Q: The target's only tyrosine sits in a helix, at a site made of helices and loops. The target is a LysR family transcriptional regulator from Gammaproteobacteria, possibly just one domain, and the binder is a nanobody.

Target: MQHELSAISIFVTVVEAGSFVKAAEQLHLTRSAISKNIARLEDQLGVALFKRTTRSLSMTDEGALFYEHSRRALSEISVHDKFHRTLILSGFCLLKIAKIS

Starting binder: QVQLVESGGGLVQAGGSLRLSCAASGRSFIMFLWGWFRQAPGKEREIVGAIIRPGGRTYYADSVRGRVTISRDYAQNTVYLQMNSLKPEDTAVYYCAAGNNVNIEAAPEGDQYDYWGQGTQVTVSS

In silico complex, binder last:
């Protein structure tokens, strides 16, 4: 659960920064660590979040959907910082949505 | 599956204004990059402007800067292009496009958009 929350936060940071390099700087992580966390998250979700073949950073449709729900979940946590349980429930809903596609 | 349908085109006199709409269906409400392109007869298709989430950053081509505004209505799944002070050189077919690139710097490159509308004609007369 802690690893999933961290991986979700890393994913959101990559999307909002627009690059792995900028996200690595913001998070004080290596690009390799970011890539490993993204890959782990993709394995857990059963879907790819980023396209493998583009020259520029681009999400899959599943990635864009997962970002939308992940950003919402993280915003609720910042309002209710004592309720990390909210992110757990939101993560469960995001997995169901990813399976719809 | 995403479908984009442009509307709002037509004939307008120079100096006039026109608002184009791009109605989206399917999963288009989750797309990150939305662009408006145009193509005049005998010319290559060119970017007019784009909007990207998160942050709502925009990009506008130099040829239309200060005259156009892109906006988005999440409730109606619609992206708008407001065009003011129209010139005869703005005559073209206007296309809505959408994709999931997370970098606004990619906005001018048409191959960064996965879905395209059919286009709507804008004609500006003198």
């Amino acid at each position: 659960m802690q690893h999933e929350l961290s991986a979700i936060s890393i994913f959101v940071t990559v999307v909002e920064a627009g690059s792995f390099v900028k996200a690595a700087e913001q998070l004080h992580l290596t690009r390799s660590a970011i890539s490993k966390n993204i890959a782990r998250l993709e394995d857990q979700l059963g879907v790819a979040l980023f396209k493998r073949t583009t020259r520029s950073l681009s999400m899959t449709d599943e990635g864009a959907l997962f970002y939308e729900h992940s950003r919402r979940a993280l915003s609720e946590i910042s309002v209710h910082d004592k309720f990390h349980r909210t992110l757990i429930l939101s993560g469960f809903c995001l997995l169901k949505i990813a399976k719809i596609s | 599956q995403v479908q984009l349908v442009e509307s709002g085109g037509g004939l307008v006199q120079a100096g006039g204004s026109l608002r184009l709409s791009c109605a989206a269906s399917g999963r288009s409400f989750i797309m990150f990059l939305w662009g408006w392109f145009r193509q005049a007869p005998g010319k290559e298709r060119e970017i007019v402007g784009a909007i990207i989430r998160p942050g709502g950053r925009t990009y506008y081509a130099d040829s239309v800067r200060g005259r156009v505004t892109i906006s988005r209505d999440y409730a109606q799944n619609t992206v708008y292009l407001q065009m003011n002070s129209l010139k005869p050189e703005d005559t073209a077919v206007y296309y809505c496009a959408a994709g999931n690139n997370v970098n606004i710097e990619a906005a001018p490159e048409g191959d960064q958009y996965d879905y395209w509308g059919q286009g709507t004609q804008v004609t500006v007369s003198s």

Where do we stand?

A: The starting binder has no reliable pose. All structures and all gains, losses and ties here are computed estimates, not measurements. Numbering is sequential along each chain, and each step modifies the best design so far, the template.

Q: What is the expected binding outcome of N101->S in CDR3?

A: Probably improved binding, so this becomes the template. A pose emerges, with serine hydrogen-bonding to target S56 and the L57 backbone, and through its own backbone to S58. Its short side chain seems to suit this loop.

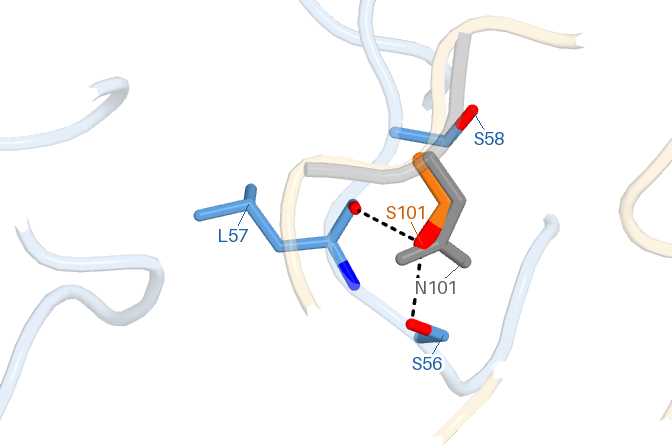
N101->S beside target S56, L57 and S58, with the old side chain gray, the new one orange and target residues blue. In every panel, a dashed line is a polar contact in that particular model; a bond that most other predictions lack is treated as absent in the text.

Q: Do F29->Y in CDR1 and N100->S and V102->I in CDR3 improve recognition?

A: Yes, predicted recognition improves, and all three are kept. Y29 rests on target L65, where phenylalanine had no steady contact. S100 keeps the backbone pairing with target M59 but trades bonds to S58 and D61 for one to K51. I102, like valine, lies against target V15, G18, L57 and M59. Elsewhere, binder F32 gains contact with target A64, and S101 loses its bond to S58. No single replacement can take the credit.

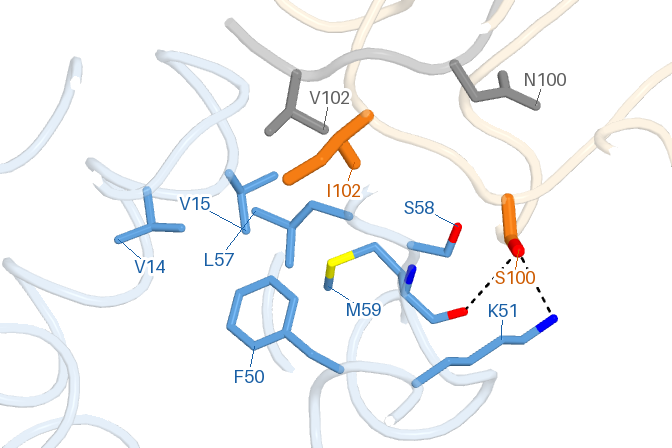
V102->I and N100->S near target V15, K51, L57 and M59.

Q: Is it true that S100->D would leave binding unaffected?

A: No, predicted binding drops, and serine stays. The hydrogen bond to target K51 becomes a salt bridge, and the M59 pairing persists. Stripping water from the charge may cost more than the bridge returns.

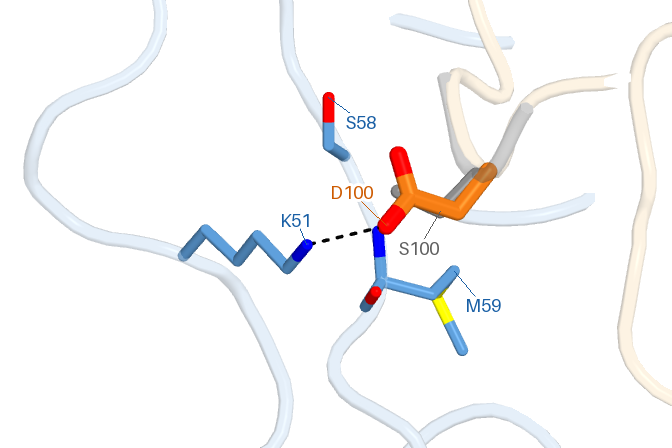
S100->D with target K51, S58 and M59.

Q: What happens to binding with D114->E in CDR3?

A: It likely stays put, as does the template. Aspartate only grazes target K51, while the longer glutamate forms a salt bridge, perhaps too exposed to matter.

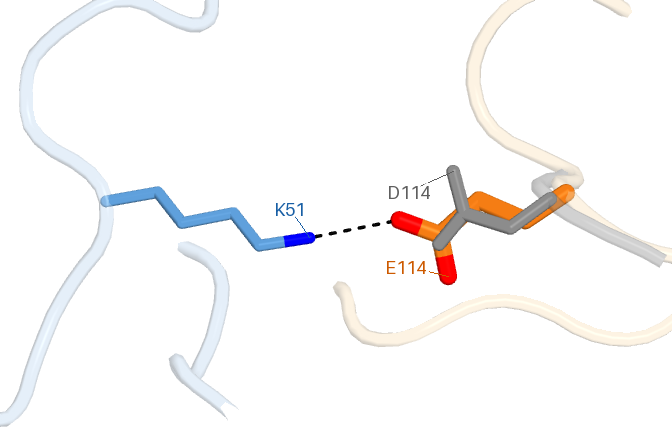
D114->E beside target K51.

Q: Suppose E109->R and Q112->L were introduced into CDR3. What would happen?

A: Probably little change, and neither is kept. Position 109 swaps its salt bridge with target R55 for packing and a bond to that residue's backbone, bringing like charges together. Leucine lies against target R55 and S56, which glutamine only brushes. Gains and losses may cancel.

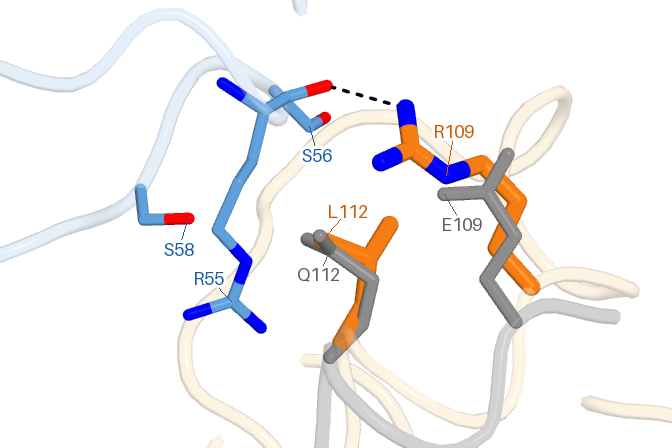
Q112->L and E109->R near target R55, S56 and S58.

Q: What is the expected outcome of P54->L in CDR2 with S100->G?

A: Probably greatly diminished binding, so both are dropped. In the template, proline touches target E16 and serine bonds to K51 and M59; the variant has no reliable pose. Leucine may crowd the helix, or glycine may loosen CDR3.

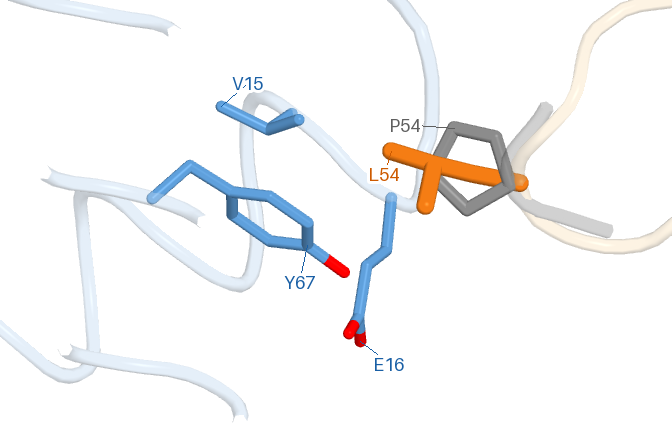
P54->L near target V15, E16 and Y67.

Q: Does S101->Y improve recognition?

A: No, predicted recognition worsens sharply, and serine stays. The pose is lost, along with the bonds to target S56 and L57. The ring is probably too large for this spot.

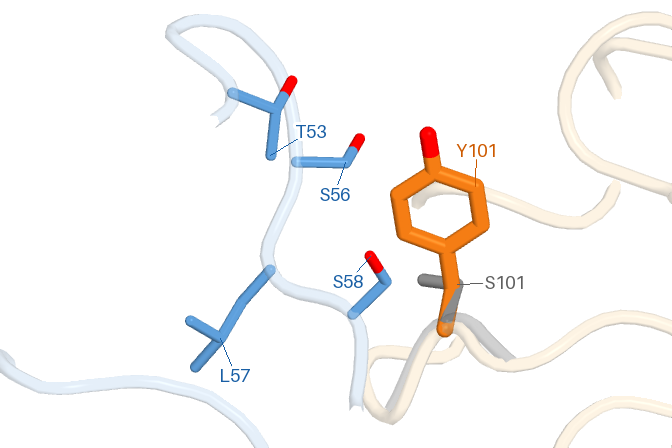
S101->Y with target S56, L57 and S58.

Q: Would P54->A leave binding unaffected?

A: No, predicted binding rises, giving a new template. Proline touches only target E16, whereas alanine also meets V15 and Y67. Removing the ring may let CDR2 settle closer to the helices.

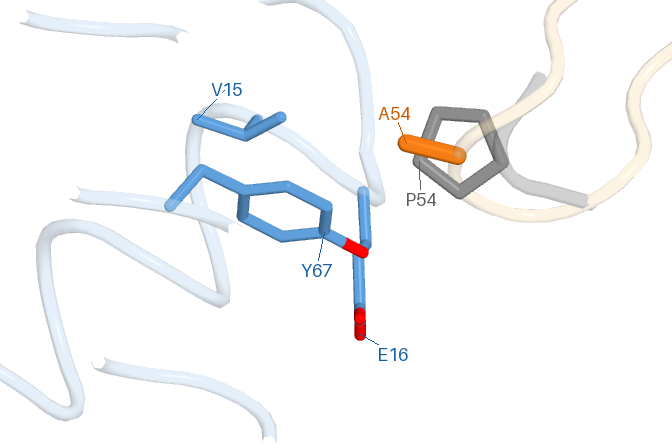
P54->A beside target V15, E16 and Y67.

Q: What happens with A54->P and I102->V?

A: Binding likely goes down, and the template stands. Proline gives up target V15 and Y67, while valine, one carbon smaller than isoleucine, gives up V15 and F50. Both thin the nonpolar contact, though their shares are unresolved.

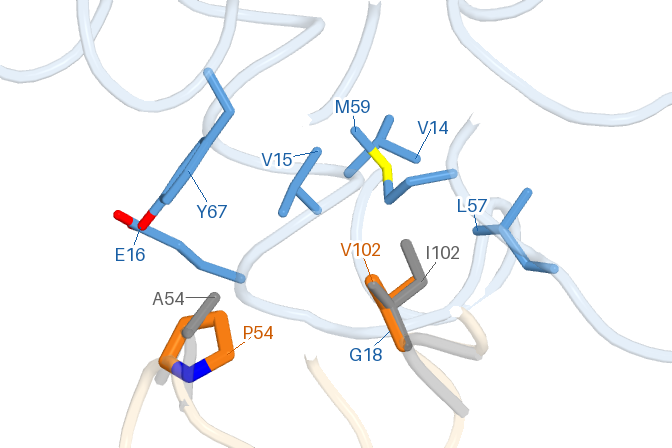
I102->V and A54->P near target V15, E16, L57 and Y67.

Q: Suppose S101->N were introduced. What would happen?

A: Binding would probably weaken greatly, so serine remains. Asparagine still bonds to target S56 but misses the L57 backbone, and binder S100 loses target K51. The larger side chain seems to disturb its neighbor too.

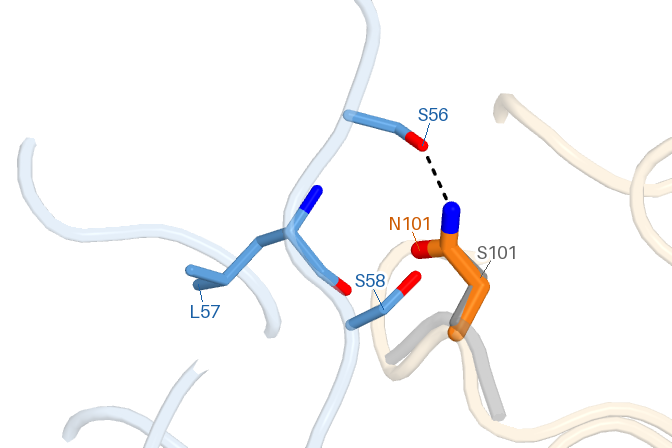
S101->N with target S56, L57 and S58.

Q: What is the expected outcome of R57->F in CDR2, with S100->N and N103->L in CDR3?

A: Probably much weaker binding, and none is kept. No dependable pose remains. In the template, binder R57 bonds to the backbone of target V15, E16 and A17, which phenylalanine's ring cannot do. S100 bonds to target K51, and N103 only skims the target. The blame cannot be apportioned.

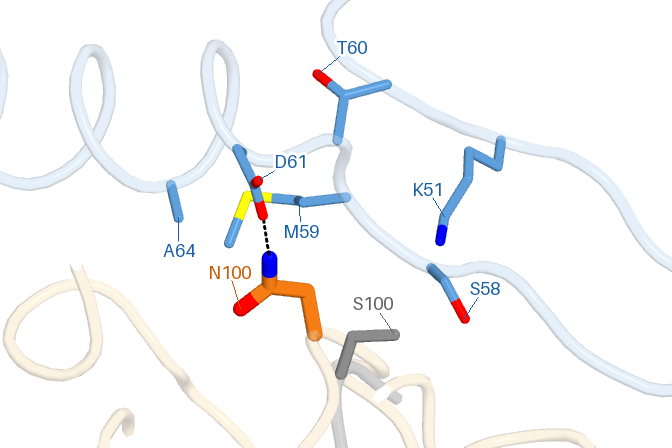
S100->N near target K51, S58, M59 and D61.

Q: Does Q112->E improve recognition?

A: No, predicted recognition is unaffected, and glutamine stays. Glutamate turns a faint contact with target S56 into a hydrogen bond, which may merely replace one with water.

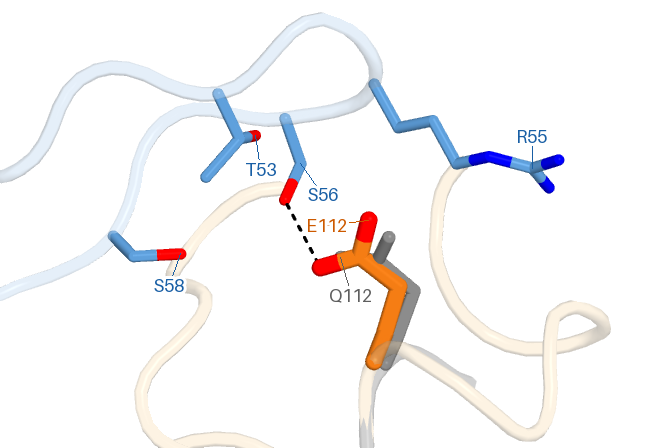
Q112->E near target R55 and S56.

Q: Is it true that R53->K in CDR2 would leave binding unaffected?

A: Yes, essentially unaffected in the prediction, so arginine stays. Either positive side chain forms a salt bridge with target E68. Binder D111 loses its bridge to target R55 at no evident cost.

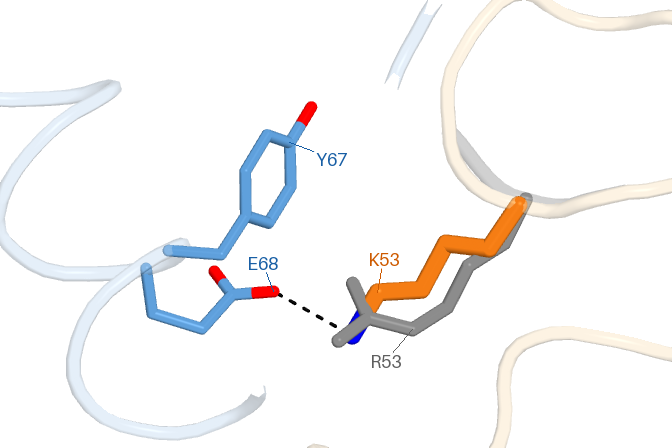
R53->K beside target Y67 and E68.

Q: What happens with E109->L?

A: Binding likely holds steady, and the template is unchanged. Leucine gives up the salt bridge and hardly reaches target R55, suggesting that this bridge adds little.

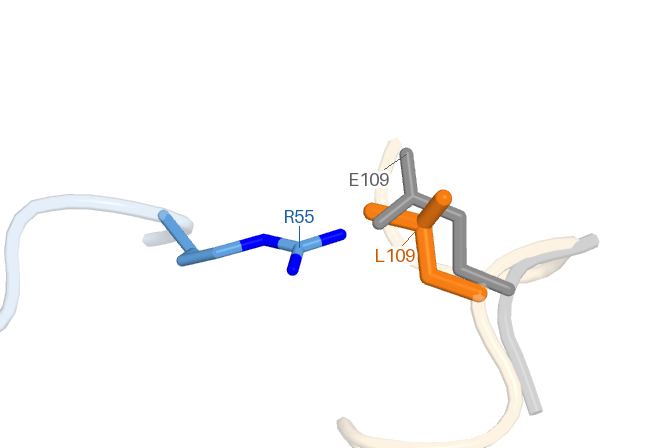
E109->L beside target R55.

Q: Suppose G55->N in CDR2 and N103->Q were introduced. What would happen?

A: Binding would likely improve, and both join the template. The old residues make only glancing contact. Binder N55 now bonds to the target E16 backbone, while Q103 bonds to the backbone of target G18 and L57 and lies against L57. Binder R57 loses its bond to target A17. The added reach plausibly helps, but either replacement could be responsible.

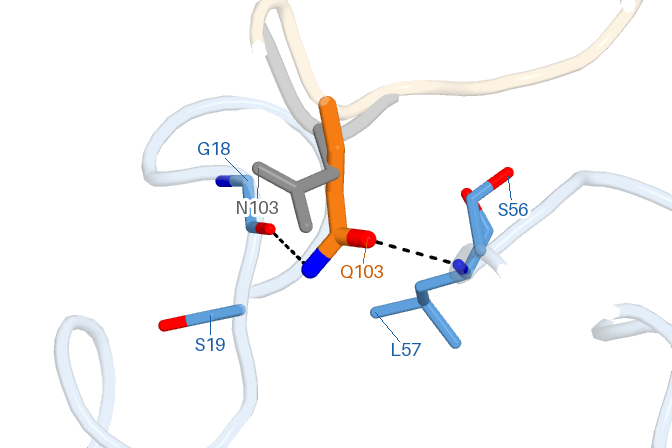
N103->Q with target G18, S19, S56 and L57.

Q: What is the expected outcome of F32->L in CDR1?

A: Probably severely diminished binding, so phenylalanine stays. Its ring nestles among target V15, M59, A64 and Y67, and with leucine no reliable pose forms. The smaller side chain presumably cannot fill this hydrophobic patch.

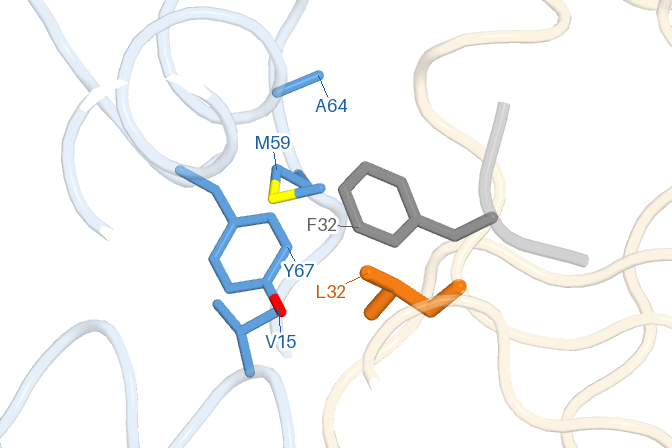
F32->L among target V15, M59, A64 and Y67.

Q: Do S101->T, Q103->N and A106->T, all in CDR3, improve recognition?

A: No, predicted recognition worsens greatly, and none is kept. T101 bonds to target S58 instead of S56 and L57. The shorter N103 keeps the bond to target L57 but loses G18. T106 leans on target R55, where alanine only grazes S56.

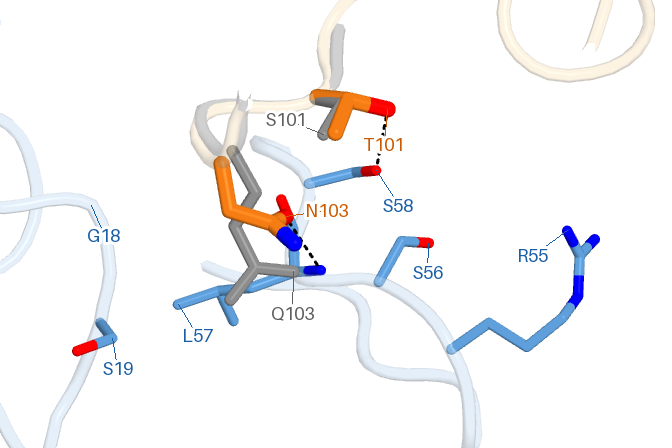
Q103->N and S101->T near target G18, S56, L57 and S58.

Q: Would S101->T and A106->T alone leave binding unaffected?

A: No, predicted binding drops steeply, so the loss does not require Q103->N, and the template stands. T101 again shifts to target S58, T106 has no steady contact, and Q103 loses target G18, although binder E105 gains a salt bridge with target K22. Threonine's extra methyl at 101 may displace the loop, but A106->T is not cleared.

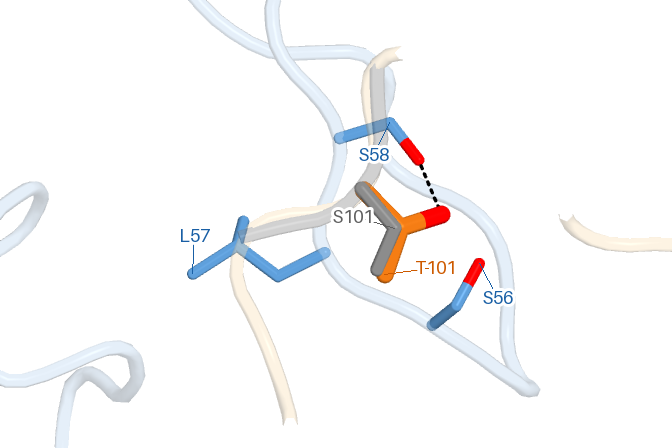
S101->T with target S56, L57 and S58.

Q: Which design is best overall?

A: The one carrying F29->Y, P54->A, G55->N, N100->S, N101->S, V102->I and N103->Q. It is predicted to bind far better than the start, with a confidently modelled interface.

Final binder: QVQLVESGGGLVQAGGSLRLSCAASGRSYIMFLWGWFRQAPGKEREIVGAIIRANGRTYYADSVRGRVTISRDYAQNTVYLQMNSLKPEDTAVYYCAAGSSIQIEAAPEGDQYDYWGQGTQVTVSS

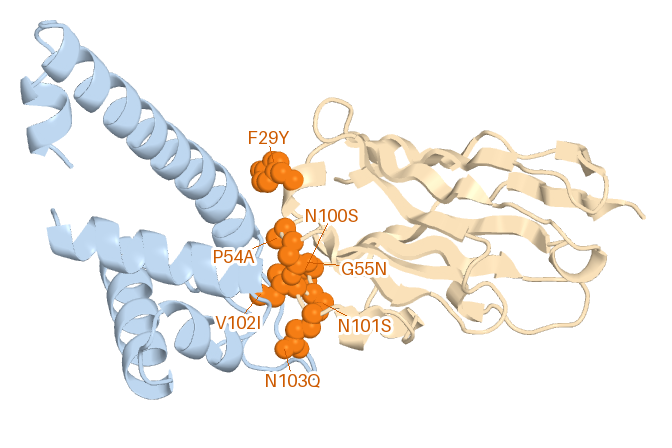
The final complex, target pale blue and binder pale orange, with side chains that differ from the start as orange spheres.

Q: What does this target want from a binder?

A: The predictions favor a CDR3 fitted closely to the target loop around L57 and M59. That means a small, neutral hydrogen-bonding serine at binder positions 100 and 101, hydrophobic isoleucine at 102, and glutamine at 103 to reach the target backbone. They also favor an aromatic ring at binder 32 against target V15, M59, A64 and Y67, and a small alanine at 54 beside target E16. Binder Y29, N55 and Q103 arrive in combinations, so their individual value is less certain.

The things to avoid are anything larger than serine at 101, a negative charge at 100, leucine at 32 and proline at 54. Adjusting charges at binder 109, 112 and 114, or swapping arginine for lysine at 53, offers little predicted gain.